# Side-chain swaps in a nanobody designed against an SGNH/GDSL hydrolase

The target, an SGNH/GDSL hydrolase family protein from a Chloroflexota bacterium: MDKYDMQNLGMNSNYGSTTTEMLTYSPAIDALYAASRKNIIVVLEGLNDWGSGVSSDKAYQNLADYCKARKDKGYKVVIVTLIGVAGEQPFPVAEFEKHQQFVNTAIRKNWQNYADALADVATDPNIGTNRAELTEYYQSDGRHLSPKGAEIIAQIVKNAVIKL

The starting binder, a nanobody (VHH): QVQLAESGGGLVQAGGSLRLSCAASGRTSGIDSMGWFRQAPGKERDFVAGIFVIYGTTYYADSVKGRFTITRDNYKNTLYLQMDSLKPEDTAVYYCKGYVFREDDDLYEPVWGQGTLVTVSS

Predicted starting complex, target first:
Amino acid sequence: MDKYDMQNLGMNSNYGSTTTEMLTYSPAIDALYAASRKNIIVVLEGLNDWGSGVSSDKAYQNLADYCKARKDKGYKVVIVTLIGVAGEQPFPVAEFEKHQQFVNTAIRKNWQNYADALADVATDPNIGTNRAELTEYYQSDGRHLSPKGAEIIAQIVKNAVIKL
Amino acid sequence: QVQLAESGGGLVQAGGSLRLSCAASGRTSGIDSMGWFRQAPGKERDFVAGIFVIYGTTYYADSVKGRFTITRDNYKNTLYLQMDSLKPEDTAVYYCKGYVFREDDDLYEPVWGQGTLVTVSS
């Protein structure tokens, strides 16, 4: 029987959660750790740092620190790369792309230092690239995923979790 | 629900200034970010300026940097665009857009205003 605790605060708090806010959840996540179980955490965060005054470098450092602390606690950690956006945004998408590329490049290069698996969702052509027009994979804001887009993330994350 | 109403457009000579307003009403607590877009005749709608509500971070298209300033009055729920040093190529219908989280179905919804015309004559 597969038994594990999955804590993914980033996915449920996308619209207002930053990596700085994610760090404040550390005590609550660690309190959920159960030594008799396989504890897995999937970390998907860093998109909302764009627009919040948190630099790309600080966002990445917060991700790495958070993952390392959960791994040191005994969690198996799956780190997830940042998706793209679609449609008209309240920012120049090319500048957002620099944020996305900085964080994703750093994750891809270094994830083994602080995580147990990589879910590289940004390789998917439907949710990993930035699009000029809204697509069926996004909600109307072009930032949050539709159910169809969420299925893509779910499958990639599942594939990473199975390898643990 | 959120409604947006733009005002402040008009005819102005090149080199002049205008201030656009976008008043937000309704359930405005869910507004995450707002922006100004413009559409010139025969052109696609282009990003002009944007702001994230909580942190106040602003963004500008390269074509307007240093000339336009976006601000928001959180108490009045009103977005402003101060447009200085206007050029004929700034002639367009200017639209306000809000990005709103709807708690009752956990969805994000864009809301557009009806637009306000800015004409810059040489």

The site lay mainly in target loops. W50, G51 and P90 to P92 offered a largely nonpolar patch to the binder's CDR2 and framework F47. Target E88 and R143 formed salt bridges with binder R45 and D32, respectively, while CDR3 reached target Y15, Q139 to D141, and H144. Numbering is sequential along each chain and follows no antibody scheme.

All structures and outcomes were computed rather than measured, so every effect on binding should be read as a prediction. Each round tested one binder swap against the current lead, the best design up to that point.

## Round 1: G50→L

The swap G50→L in CDR2 was far inferior to the starting design by the score. Binder G50 had only grazed target P90, and the leucine variant could not be placed reliably on the target. Glycine has no side chain, so its sparse contact may have concealed a space too tight for anything larger.

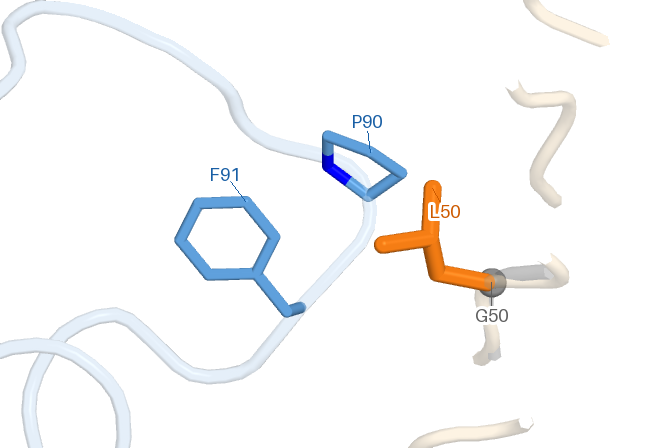
G50→L laid onto the earlier design's pose, with the old residue in gray, the new side chain in orange, and target P90 and F91 in blue. These views use one predicted model apiece and draw its polar contacts as dashes; only those that persist from model to model count as bonds in the text.

## Round 2: S33→H

In CDR1, S33→H proved far inferior by the score. The serine had rested against target P90 and hydrogen-bonded to target R143, whereas the variant had no dependable pose. Histidine can also form hydrogen bonds, but its ring was probably too bulky to stand in for a small hydroxyl.

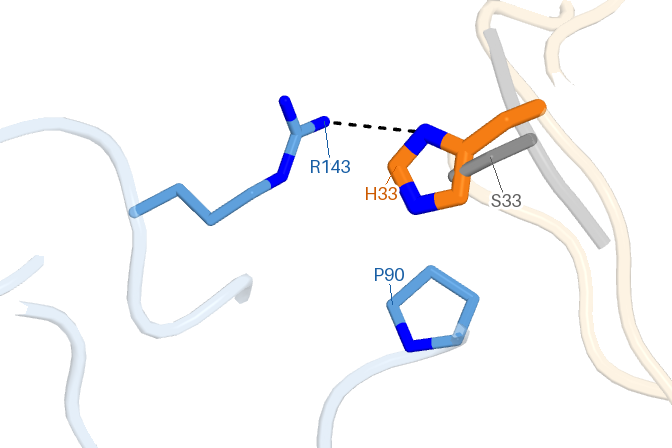
S33→H with target P90 and R143.

## Round 3: F101→I

By the score, the CDR3 swap F101→I was inferior to the current lead. The phenylalanine had packed against target Y15, and with isoleucine the binder's placement became uncertain. A flat aromatic ring may have suited the tyrosine better than a branched aliphatic group.

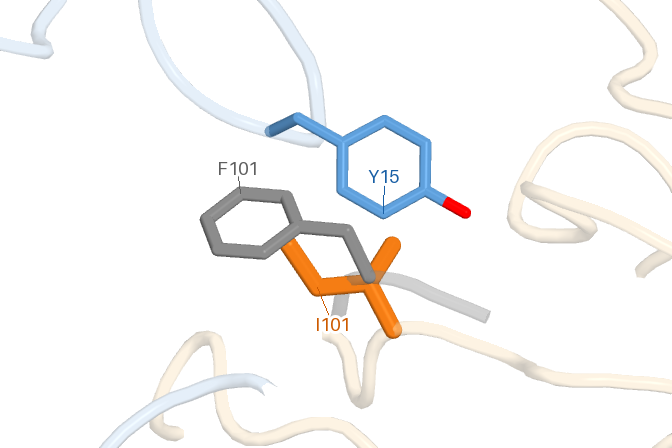
F101→I with target Y15.

## Round 4: G50→I

G50→I gave a design far inferior by the score. In place of glycine's light touch on target P90, there was no trustworthy complex to inspect. Isoleucine branches closer to the backbone than leucine, yet both fared badly, which suggested that bulk mattered more than shape at this CDR2 position.

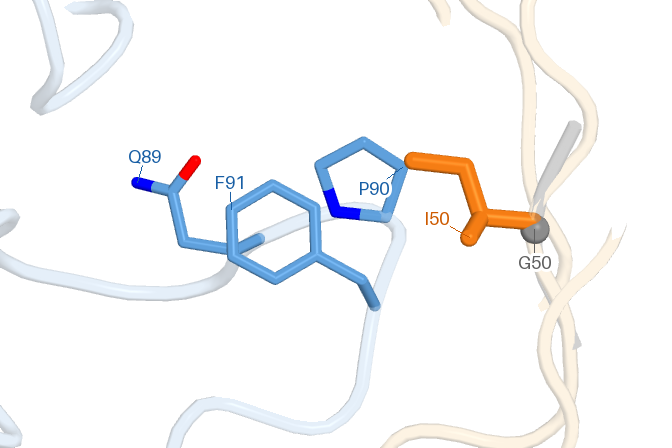
G50→I laid onto the earlier design's pose, with target Q89, P90 and F91.

## Round 5: Y59→L

With Y59→L in CDR2, the binder was far inferior by the score. The tyrosine had lain across target W50, G51, F91 and P92 and hydrogen-bonded to the G51 backbone. The variant yielded no convincing pose. Although hydrophobic, leucine may have been too short to span this patch.

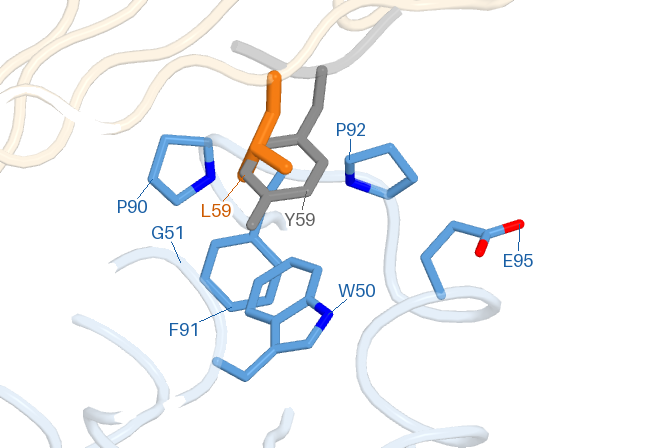
Y59→L with target W50, G51, P90, F91, P92 and E95.

## Round 6: I54→R

The CDR2 swap I54→R was far superior by the score, and the variant became the current lead. Isoleucine had made no consistent contact with the target, but arginine formed a salt bridge with E21 in a target helix. Binder Y55 also gained packing against target T18, while binder S33 and F52 lost theirs against target P90.

The long, positively charged side chain probably helped by reaching a carboxylate that isoleucine could not use. A position with no steady contact can thus offer a way to extend an interface.

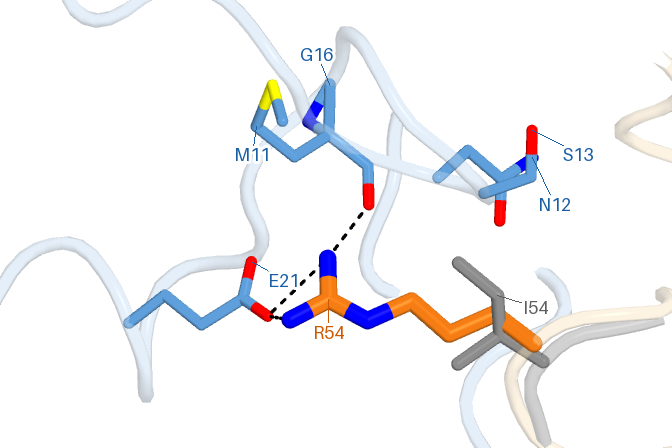
I54→R with target M11, N12, S13, G16 and E21.

## Round 7: Y59→G

Made in the lead that now carried R54, Y59→G was far inferior by the score. It removed the side chain that had covered target W50, G51, F91 and P92, and no reliable pose remained. As with leucine, lost reach was a plausible cause, and glycine may also have loosened the backbone.

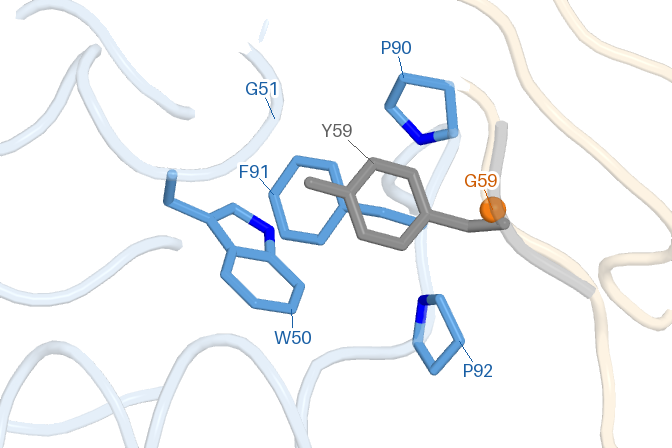
Y59→G with target W50, G51, P90, F91 and P92.

## Round 8: F101→R

F101→R left the design inferior by the score. The ring's packing against target Y15 disappeared and arginine found no lasting partner, although binder L107 gained contact with target Q139. Arginine can stack on aromatic rings, but it did not do so consistently here.

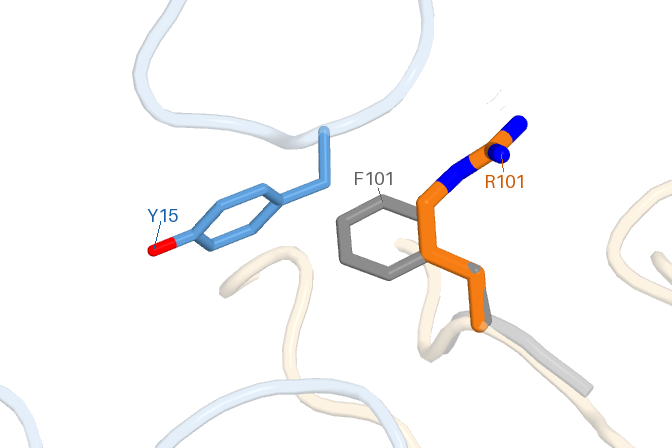
F101→R with target Y15.

## Round 9: G50→M

By the score, G50→M was far inferior to the current lead. Glycine had just brushed target P90, and the methionine variant could not be positioned with confidence. Even a flexible, unbranched chain was poorly tolerated, strengthening the inference that this position had little room.

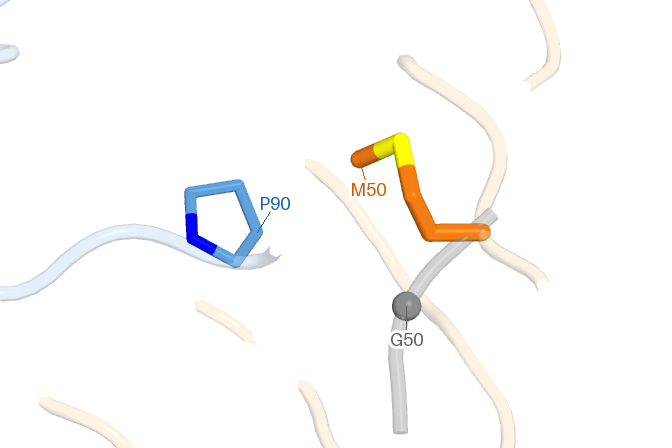
G50→M with target P90.

## Round 10: F52→V

The variant carrying F52→V in CDR2 was far inferior by the score. In the current lead, the phenylalanine sat against target W50, G51 and F91, whereas valine left the pose unresolved. A small branched group probably could not replace a broad ring beside two aromatic target residues.

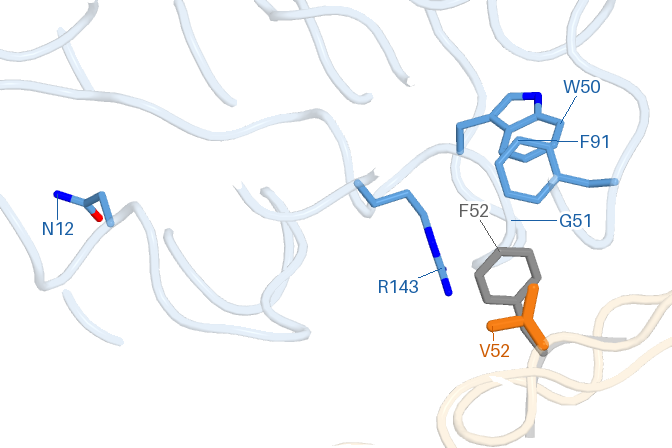
F52→V with target N12, W50, G51, F91 and R143.

## Round 11: P110→A

In CDR3, P110→A was superior by the score and joined R54 in the current lead. Proline had packed against target S140, while alanine hydrogen-bonded to that residue through its backbone. Binder Y108 lost its own backbone bond to S140.

Replacing proline frees a backbone NH and relaxes the local geometry, which may have let the loop meet the serine more comfortably. Since one hydrogen bond was traded for another, the contacts explained the gain only in part.

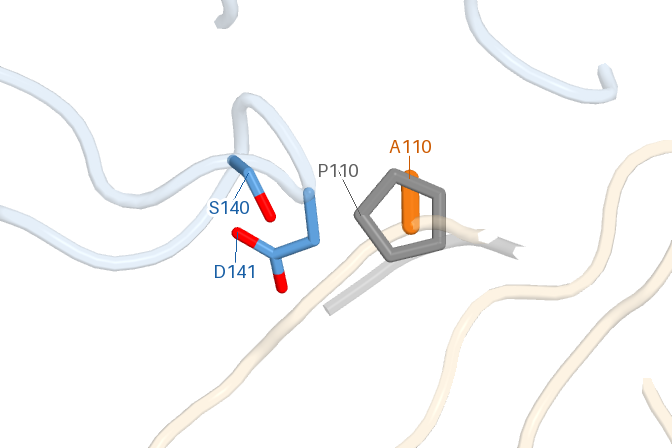
P110→A with target S140 and D141.

## Round 12: A110→F

A110→F was far inferior to the new lead by the score. Phenylalanine packed against target S140 but lost alanine's backbone hydrogen bond, and binder Y108 regained its bond to that serine. The pattern resembled the one with proline, suggesting that the large ring pushed the loop out of its more favorable arrangement.

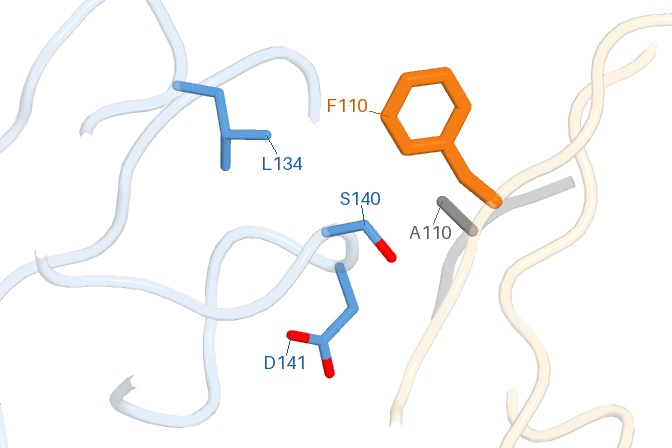
A110→F with target L134, S140 and D141.

## Round 13: A110→E

At the same position, A110→E proved inferior by the score. Glutamate kept the backbone hydrogen bond to target S140, so that bond alone could not account for alanine's advantage. Extra bulk or a negative charge near target D141 may have been responsible, though the contacts established neither.

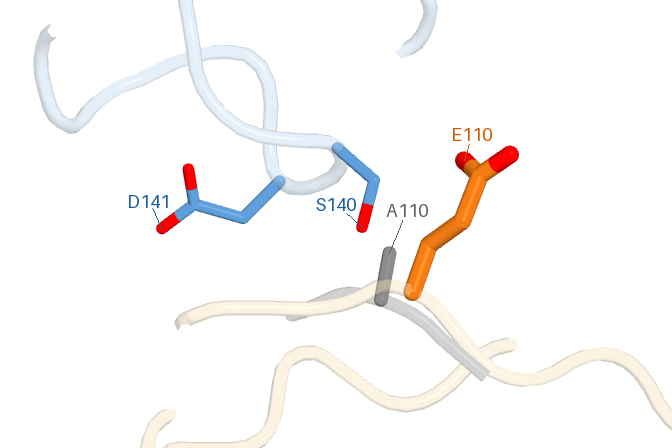
A110→E with target S140 and D141.

## Round 14: E109→H

The neighboring CDR3 swap, E109→H, was inferior by the score. Glutamate had lightly touched target S140 and D141, and histidine skimmed only S140. Binder Y108 gained a hydrogen bond between its backbone and that of target S140. These small changes did not explain the decline.

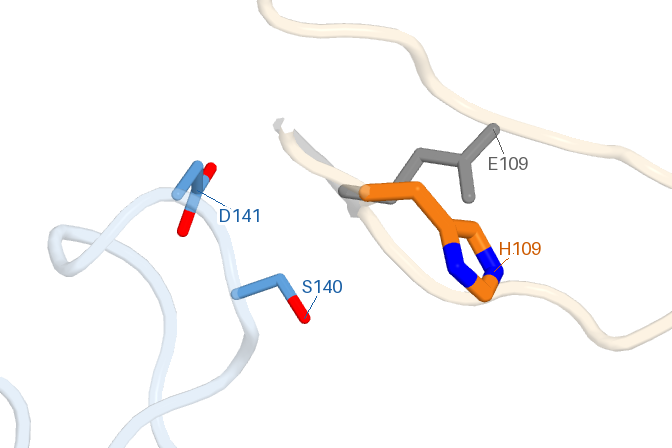
E109→H with target S140 and D141.

## Round 15: Y59→K

Y59→K came out about level by the score, and the current lead kept its tyrosine. Lysine preserved packing against target W50, F91 and P92 but lost both the packing and the hydrogen bond at target G51. Binder D62 also came close to target E95, a pairing of like charges.

Lysine's long hydrocarbon stem apparently covered the patch in a way that leucine and glycine could not. Reach therefore seemed more important here than an aromatic ring or the hydrogen bond.

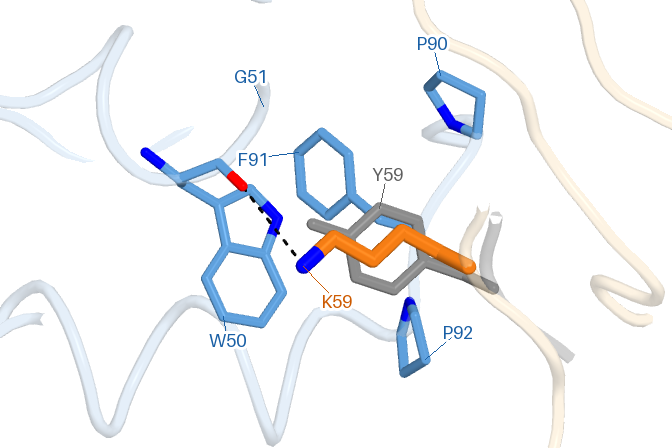
Y59→K with target W50, G51, P90, F91 and P92.

## Round 16: K97→Y

At the base of CDR3, K97→Y was far inferior by the score. Lysine had hydrogen-bonded to the backbone of target E88, whereas tyrosine leaned against target P90. Binder L107 gained packing with target Q139, and binder Y108 gained a backbone bond to target S140. These additions apparently could not offset losing a slender, charged hydrogen-bond donor.

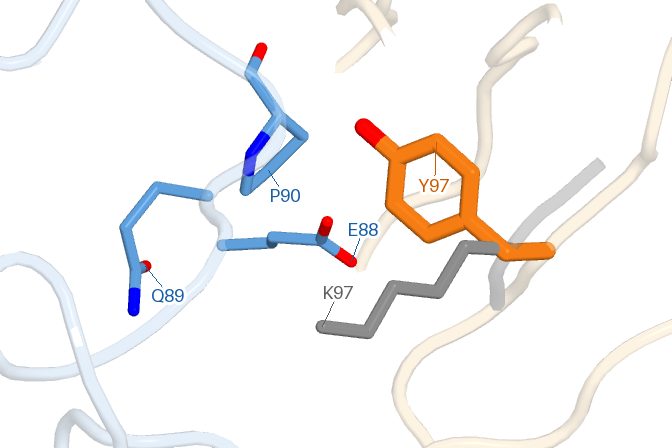
K97→Y with target E88, Q89 and P90.

## The final design

The best design overall carried I54→R/P110→A. It was far superior to the start by the score, and its interface was predicted with confidence.

Final sequence: QVQLAESGGGLVQAGGSLRLSCAASGRTSGIDSMGWFRQAPGKERDFVAGIFVRYGTTYYADSVKGRFTITRDNYKNTLYLQMDSLKPEDTAVYYCKGYVFREDDDLYEAVWGQGTLVTVSS

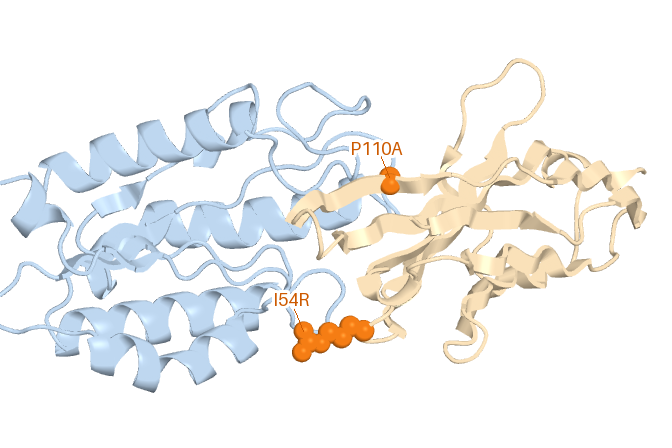
The whole final complex, with the target in pale blue, the binder in pale orange, and the side chains changed by I54→R/P110→A as orange spheres.

## What this target wants from a binder

The predictions favored a nonpolar contact patch supported by complementary charges. Binder F47, F52 and Y59 covered the target surface formed by W50, G51 and P90 to P92. Binder position 52 did better with an aromatic ring, and position 59 with a long side chain, either tyrosine or lysine. Arginine at binder position 54 reached target E21, and lysine at 97 bonded to the backbone of target E88. Further along CDR3, the predictions favored alanine at 110, its backbone bonded to target S140, and phenylalanine at 101, although that ring was not among the final model's steady contacts.

Other parts of the modeled interface were never varied. These included the salt bridges from binder D32 to target R143 and from binder R45 to target E88, as well as the broad aromatic contacts of binder Y99 and Y108.

The changes to avoid, according to the predictions, were added bulk at binder G50, S33 and A110, shorter side chains at 52 and 59, isoleucine or arginine at 101, tyrosine at 97, and histidine at 109.